# Side-chain swaps in a minibinder against an Actinomadura subtilisin inhibitor domain

The target was a subtilisin inhibitor domain-containing protein from Actinomadura.

Target sequence: MRKSPFGVAFLVALAAASPAHAVTPAGKLGITLYNLREGSTLRWSLTCSPDGGTHPAAGDACTRLRKIKGDLDELRYKNPDCPQDFDPREVDIRGTWNGRSVQLKERYPNEPCLRAATAPIVPTG

Starting binder sequence: QMSPALQAFKNFLSGEAWAMFLDVFSDEQQERIAEEVAEGPVPYSSEQVSKFVRETYPEKMARRRNQ

The predicted pose of the binder on its target:
Amino acid sequence: MRKSPFGVAFLVALAAASPAHAVTPAGKLGITLYNLREGSTLRWSLTCSPDGGTHPAAGDACTRLRKIKGDLDELRYKNPDCPQDFDPREVDIRGTWNGRSVQLKERYPNEPCLRAATAPIVPTG
Amino acid sequence: QMSPALQAFKNFLSGEAWAMFLDVFSDEQQERIAEEVAEGPVPYSSEQVSKFVRETYPEKMARRRNQ
Repeated sequence: MRKSPFGVAFLVALAAASPAHAVTPAGKLGITLYNLREGSTLRWSLTCSPDGGTHPAAGDACTRLRKIKGDLDELRYKNPDCPQDFDPREVDIRGTWNGRSVQLKERYPNEPCLRAATAPIVPTG
Repeated sequence: QMSPALQAFKNFLSGEAWAMFLDVFSDEQQERIAEEVAEGPVPYSSEQVSKFVRETYPEKMARRRNQ
């Protein structure tokens, strides 16, 4: 025979306050472009899904990034059909894509070759 | 004291192009340019790199005088 004990159970429900919903972008990248001839550096931030940041064409950049699934190795110099002039550029891209760290440090012979390999992810003037 | 990349780069250029290179580019630029030639994706000729140095020289010297 079961006895049913009477007791006042104070359930102090500690409602964990949900943080205000922050949109967590699928991608969050810092892009640095170094011009070796000028000794100059340009930097952009890029977020994807939602698309934004300081990048001048974030929508277009994120469209390509989604197509390559954030695989930055797709942006490496592969000797595309571009001029052979020596006027070097260096790119550093780093951040996260779908929760994974991604990074690229890559060299390009000149701006046309950089554009051929990376557009529109790396802005070119 | 020159890095190995910069030492190899000195031997890569003519004496005239080397003198221009030292005069036009900062220490950081010198190292990065030397590394690009040594380690970059393209085996550039001395003539290609010397052209780059010569074409940069008058522009940077004009900017320096205007400052």

All structures and binding effects described here were predicted by computer, and none was measured.

## F52L

Swapping F52 for leucine in helix 4 of the binder made the modelled interaction much weaker. The phenylalanine had rested against target R37, F86, D87 and P88, whereas leucine no longer reached P88. The salt bridge to target R107 also passed from binder E39 to E35. A smaller, branched side chain probably covered this patch less well than a flat ring. The starting design remained the template, the sequence on which the next mutant was built.

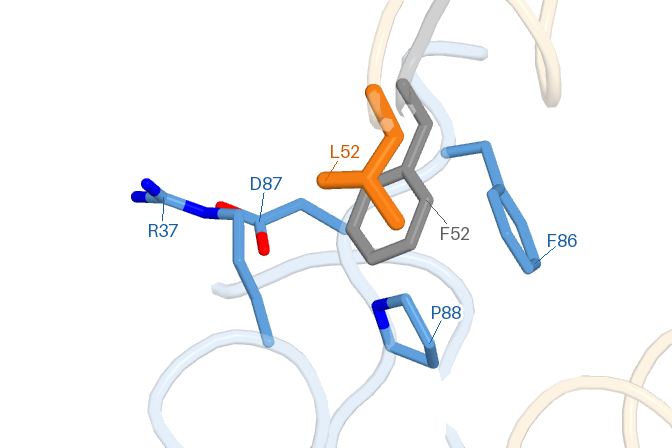
F52L, with the old side chain in gray, the new one in orange, and target R37, F86, D87 and P88 in blue. Throughout, dashed lines are the polar contacts of just the one model drawn; a bond that most other predictions lack is treated as absent in the text.

## I33K

The I33K swap in helix 3 was strongly disfavored by the calculation. Isoleucine had sat against target L36 and F86, and the mutant could not be placed on the target reliably. Burying a charge between these hydrophobic side chains would be costly, a plausible reason for the result. The template kept I33.

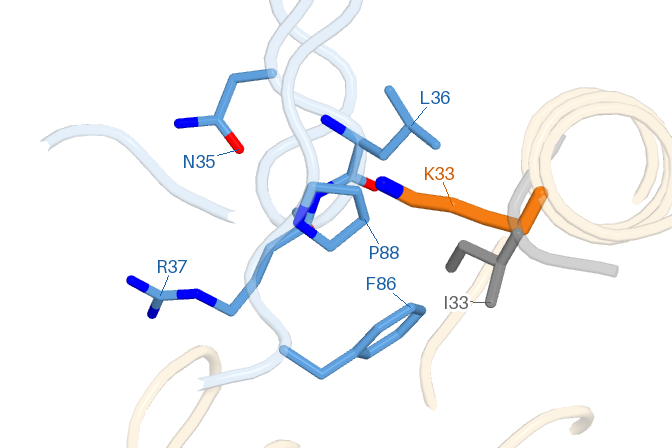
I33K overlaid on the earlier design's pose, near target L36, F86 and P88.

## E36A

With alanine replacing E36 in helix 3, the modelled interaction got stronger. The glutamate had lain against target F86, P88 and R107, forming a salt bridge with the arginine. Alanine only grazed these residues and target L36, while binder E35 picked up a salt bridge to R107. The gain may have come from removing a carboxylate from largely nonpolar surroundings while other acids paired with the arginine. This mutant became the template.

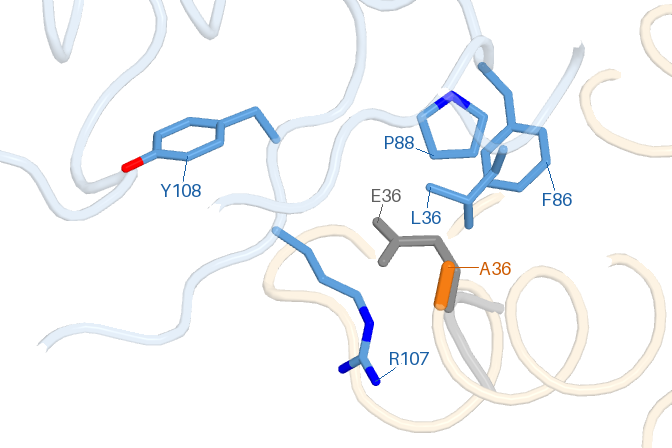
E36A beside target L36, F86, P88 and R107.

## Q29T

Placing threonine at position 29 in helix 3 was computed to be unfavorable. Q29 had hydrogen-bonded to the backbone of target L36 and R37 and touched G39. Threonine merely leaned on L36, probably because it was too short to reach those backbone groups. Glutamine was retained.

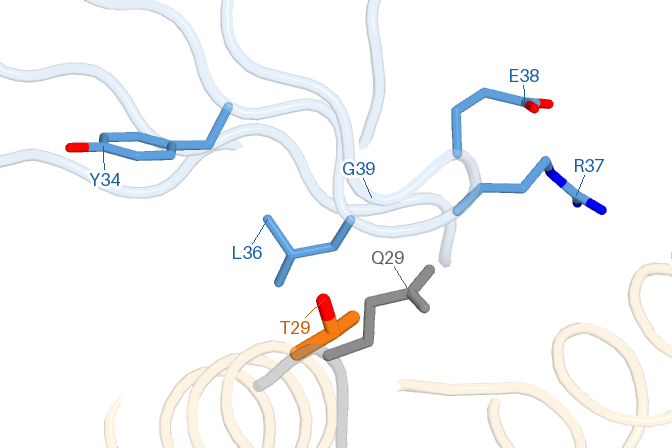
Q29T next to target L36, R37 and G39.

## Y44V

The Y44V swap, in the loop before the binder's helix 4, left the modelled interaction essentially unchanged. Tyrosine had contacted target F86 and P109, and valine kept only F86. Binder P41 gained a contact with P109, perhaps compensating, although binder I33 lost touch with F86. The tyrosine ring thus seemed dispensable, but with no gain the template stayed as it was.

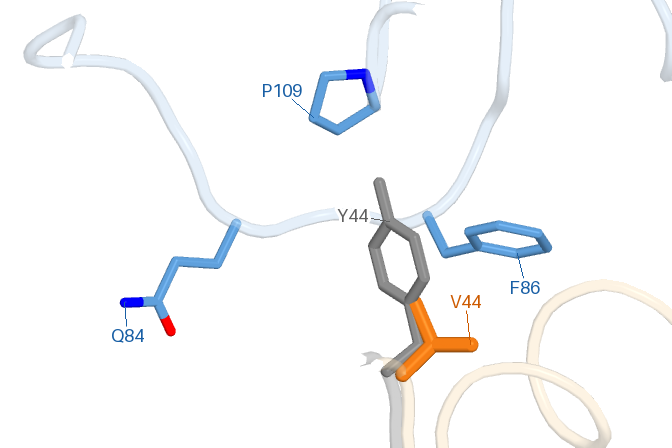
Y44V with target Q84, F86 and P109.

## R32Q and Q48Y

Together, R32Q in helix 3 and Q48Y in helix 4 were computed to be highly unfavorable. R32 had lain along target Y34 and L36 and formed a salt bridge with E90, while Q48 had hydrogen-bonded to the backbone of target Q84. The mutant had no dependable bound arrangement, so new contacts could not be assigned. Either swap might have been responsible, and neither was kept.

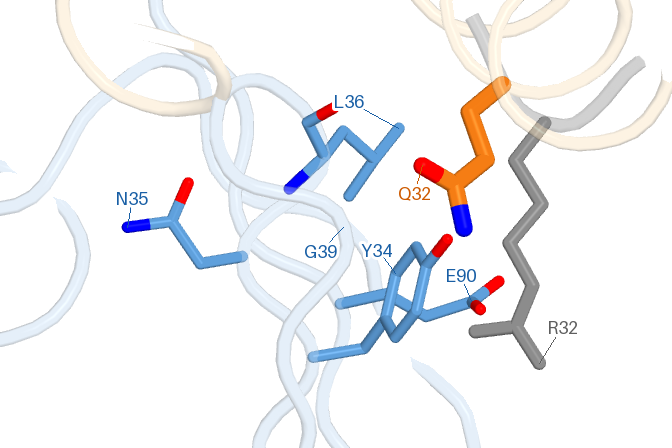
R32Q overlaid on the earlier design's pose, near target Y34, L36 and E90.

## Y44W and F52Q

The modelled interaction weakened when Y44W was paired with F52Q. Tryptophan kept the tyrosine's contacts with target F86 and P109 and hydrogen-bonded to the Q84 backbone, while binder Q48 lost its own bond there. Binder P41 and V42 also gained contacts.

Glutamine at 52 still touched target R37 and F86 and bonded to the F86 backbone, but gave up D87 and P88. This echoed the lost coverage in F52L, although the pairing left each swap's share uncertain. The template was unchanged.

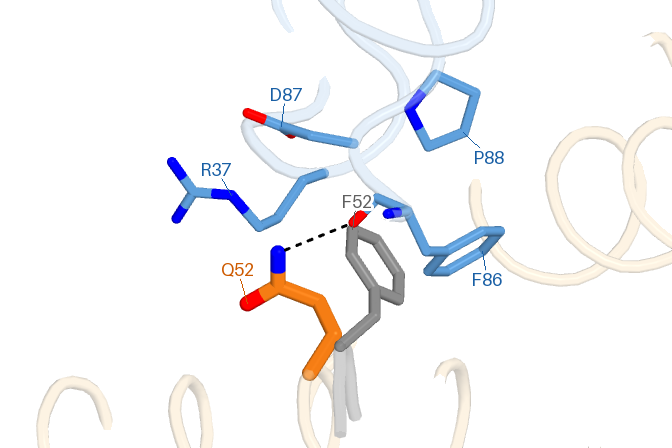
F52Q facing target R37, F86, D87 and P88.

## E28G and F52Y

The calculation disfavored the mutant combining E28G with F52Y. E28, in helix 3, had only brushed target Y34, and glycine made no lasting contact. Tyrosine preserved all of F52's contacts and added a hydrogen bond to the backbone of target R37. Elsewhere, binder A36 settled against target P88, and binder E35 lost its salt bridge to R107.

These contacts gave no clear explanation. Glycine may have destabilized the helix, or the tyrosine hydroxyl may have been costly to bury. Both swaps were dropped.

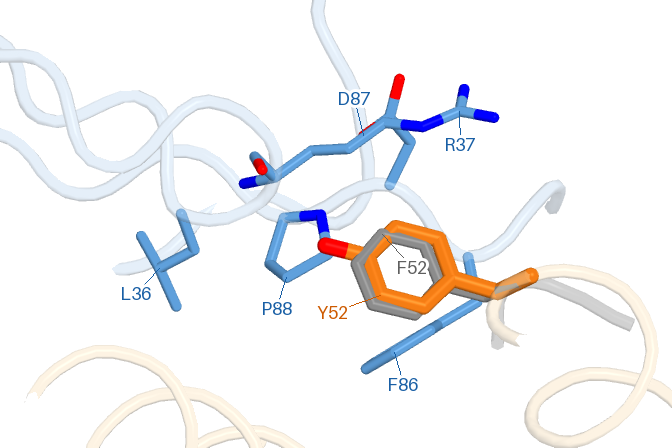
F52Y among target R37, F86, D87 and P88.

## Q48Y

On its own, Q48Y made the modelled interaction far weaker. As with the earlier R32Q and Q48Y pair, no trustworthy complex emerged. A bulky ring may have been unable to fit where glutamine had bonded to the backbone of target Q84. This swap was enough to account for the pair's result, leaving the effect of R32Q unknown. The template kept Q48.

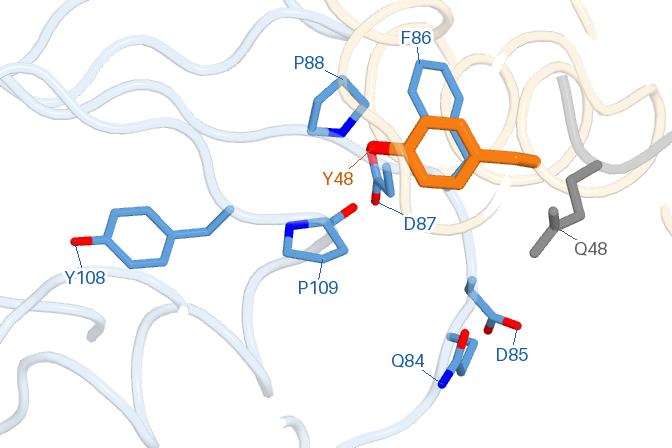
Q48Y overlaid on the earlier design's pose, near target Q84, D85 and F86.

## Q29N

Shortening Q29 to asparagine was computed to be unfavorable. The amide still bonded to the backbone of target L36 and found a new hydrogen bond with Y34, but it lost the R37 backbone bond and the G39 contact. As with threonine, reach seemed to matter, and the swap was not adopted.

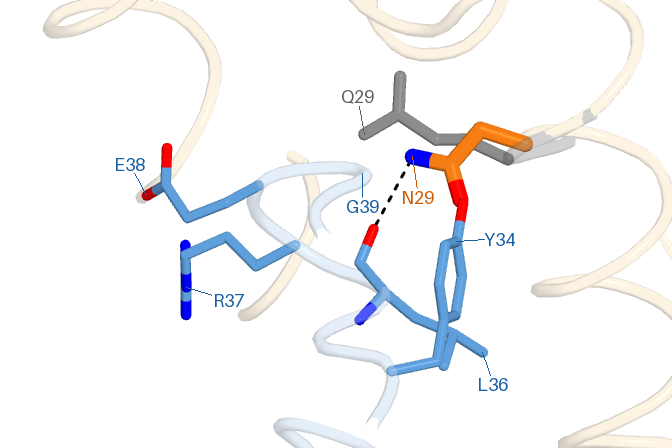
Q29N alongside target Y34, L36, R37 and G39.

## Y44W and P58R

The calculation favored Y44W combined with P58R. Where tyrosine had covered target F86 and P109, the larger tryptophan extended over Q84 and D85 as well. Binder A36 came against target R107, and binder E35 lost its salt bridge there.

Position 58, in helix 4, made no persistent target contact as either proline or arginine, but removing a proline may have steadied the helix. Broader loop packing, a better helix or both could have helped, since neither swap was tested alone. Both were carried into the new template.

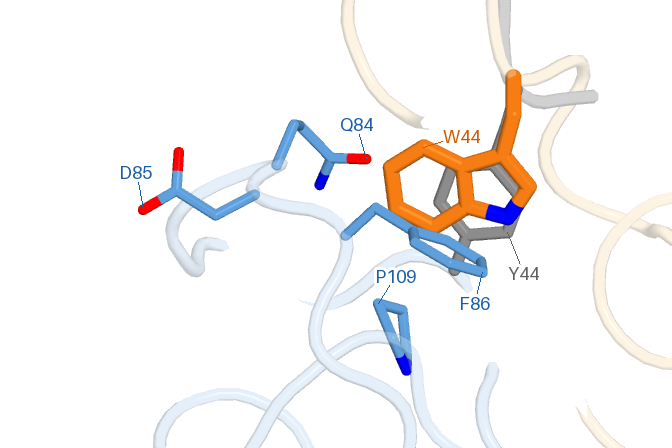
Y44W against target Q84, D85, F86 and P109.

## E35P

Proline in place of E35 weakened the modelled interaction. Both residues made only glancing contact with target R107, so the contacts did not explain the drop. Proline lacks the backbone hydrogen needed for helical bonding and may have distorted helix 3. E35 stayed.

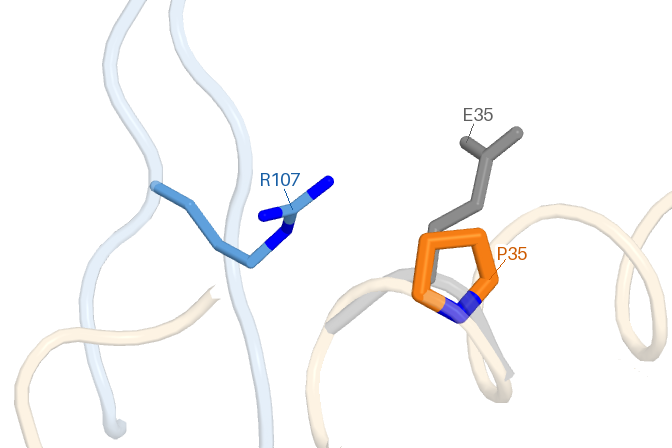
E35P near target R107.

## E39S

The E39S swap, further along helix 3, was computed to be roughly neutral. Glutamate's salt bridge with target R107 gave way to a hydrogen bond from serine. A polar partner apparently served about as well as a charged one here. The template retained E39.

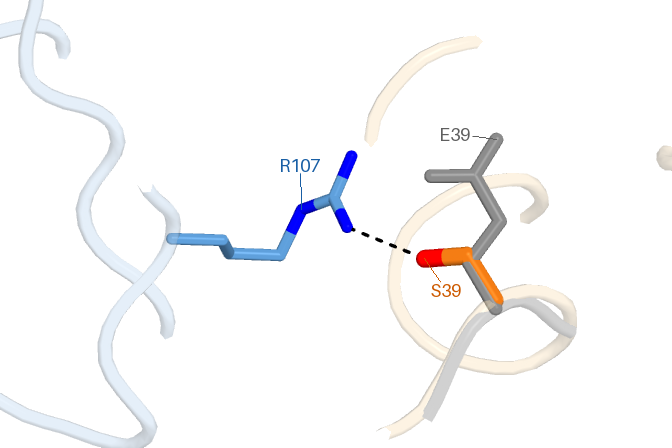
E39S beside target R107.

## I33W

Enlarging I33 to tryptophan was computed to be very unfavorable. Like isoleucine, it contacted target L36 and F86, and it added a hydrogen bond to the L36 backbone. However, binder Q29 lost its bond to that backbone, binder A36 came off F86, and binder W44 came off target Q84. The large ring probably pushed its neighbors out of place. Taken with I33K, this suggested a site needing a compact hydrophobic residue, and isoleucine remained.

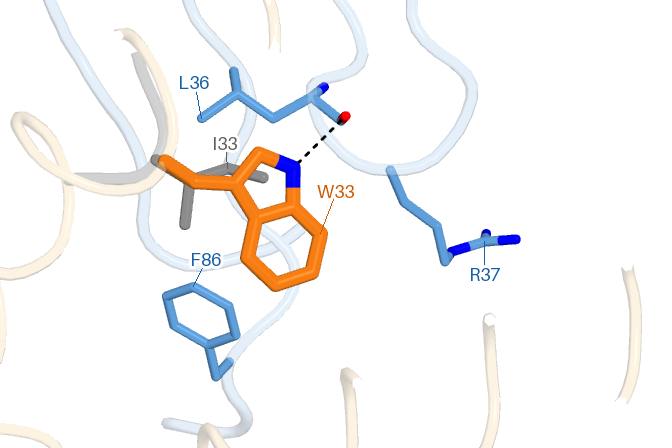
I33W with target L36, R37 and F86.

## Q29E

The modelled interaction got weaker with glutamate at position 29. The backbone bonds to target L36 and R37 disappeared, leaving faint contact with Y34 and G39. A new salt bridge from binder E55 and a hydrogen bond from binder T56, both to R37, did not make up the difference. Glutamate matches glutamine's length but cannot donate hydrogen bonds when charged, so the site apparently needed both reach and an amide. Q29 was kept.

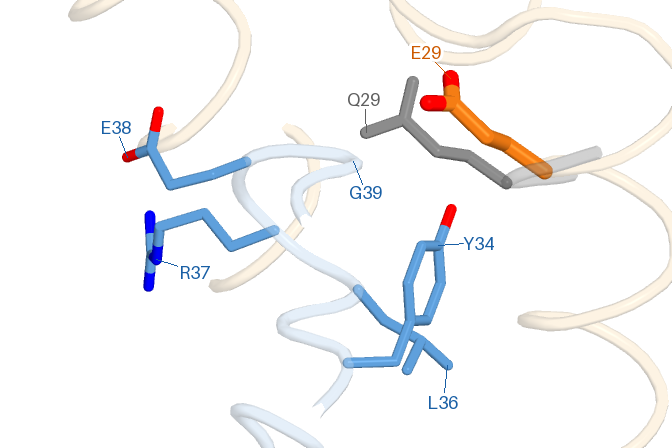
Q29E near target Y34, L36, R37 and G39.

## A36V and F52L

The calculation heavily disfavored A36V together with F52L. Alanine had touched target F86 and R107, whereas valine touched L36, P88 and R107. Leucine at 52 again fell short of P88. Further along helix 4, binder T56 lost contact with target R37, while binder E59 moved away from target E38 and binder R63 lost its salt bridge to it. F52L alone had caused a large drop in the starting design, making it the likelier cause, and valine's effect stayed unresolved. Neither swap was kept.

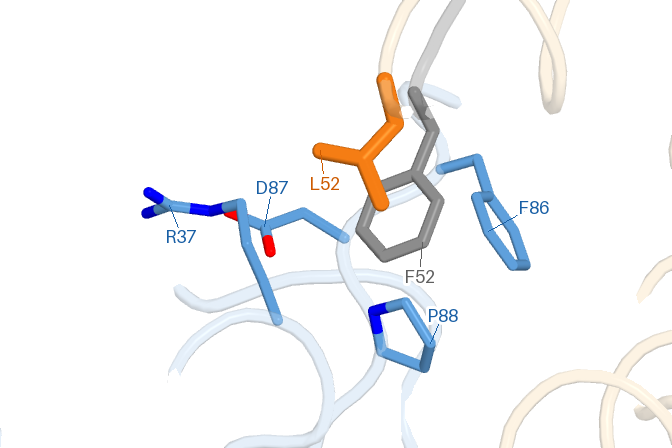
F52L in the double mutant, with target R37, F86, D87 and P88.

## T56D

Aspartate in place of T56 in helix 4 was computed to be unfavorable. It rested on target R37 as threonine had, without forming a salt bridge, and brought a negative charge close to target E38. Repulsion was the likely cost, especially with binder E59 already near E38. The template kept T56.

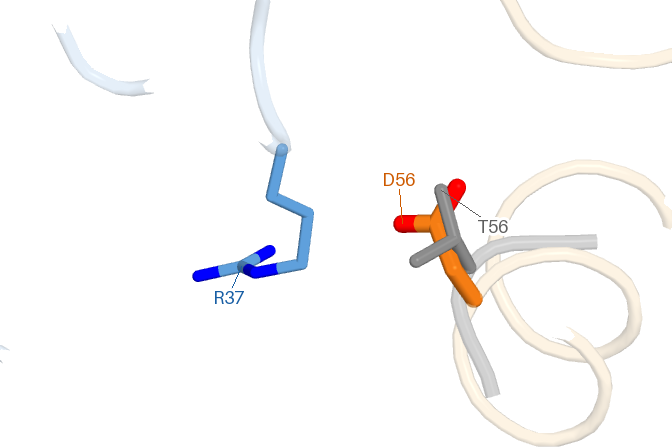
T56D next to target R37.

## What the target wants from a binder

The best design carried E36A, Y44W and P58R. Its modelled interaction was much stronger than that of the starting design, and its interface was predicted with confidence.

Final binder sequence: QMSPALQAFKNFLSGEAWAMFLDVFSDEQQERIAEAVAEGPVPWSSEQVSKFVRETYREKMARRRNQ

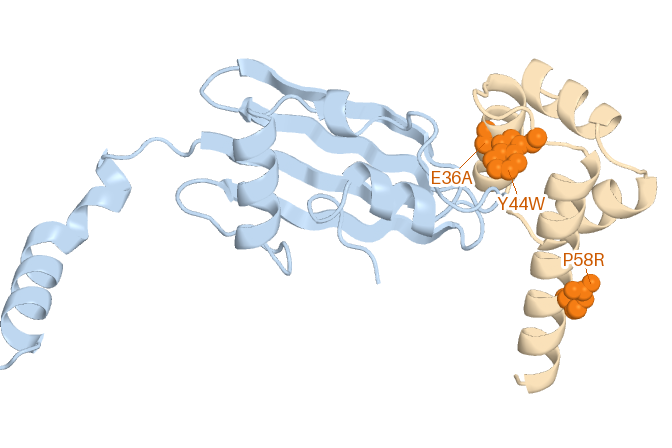
The final complex, with the target in pale blue, the binder in pale orange, and the side chains changed by E36A, Y44W and P58R as orange spheres.

The predictions favored nonpolar packing around target L36, F86 and P88. On the binder, that meant compact isoleucine at 33, phenylalanine at 52, and alanine rather than glutamate at 36, with the untested V37 and V49 also touching F86. Tryptophan at 44 was favored alongside removal of the proline at 58, though valine had done about as well as tyrosine at 44.

Around this core, the predictions favored glutamine at binder positions 29 and 48, where it bonded to the target backbone. Binder R32, E59 and R63 paired with target E90, R37 and E38, respectively, but were never tested individually. Opposite target R107, either glutamate or serine served at position 39.

The calculations argued against lysine or tryptophan at binder position 33, leucine at 52, tyrosine at 48, shorter or acidic residues at 29, proline within helix 3, and added negative charge near target E38.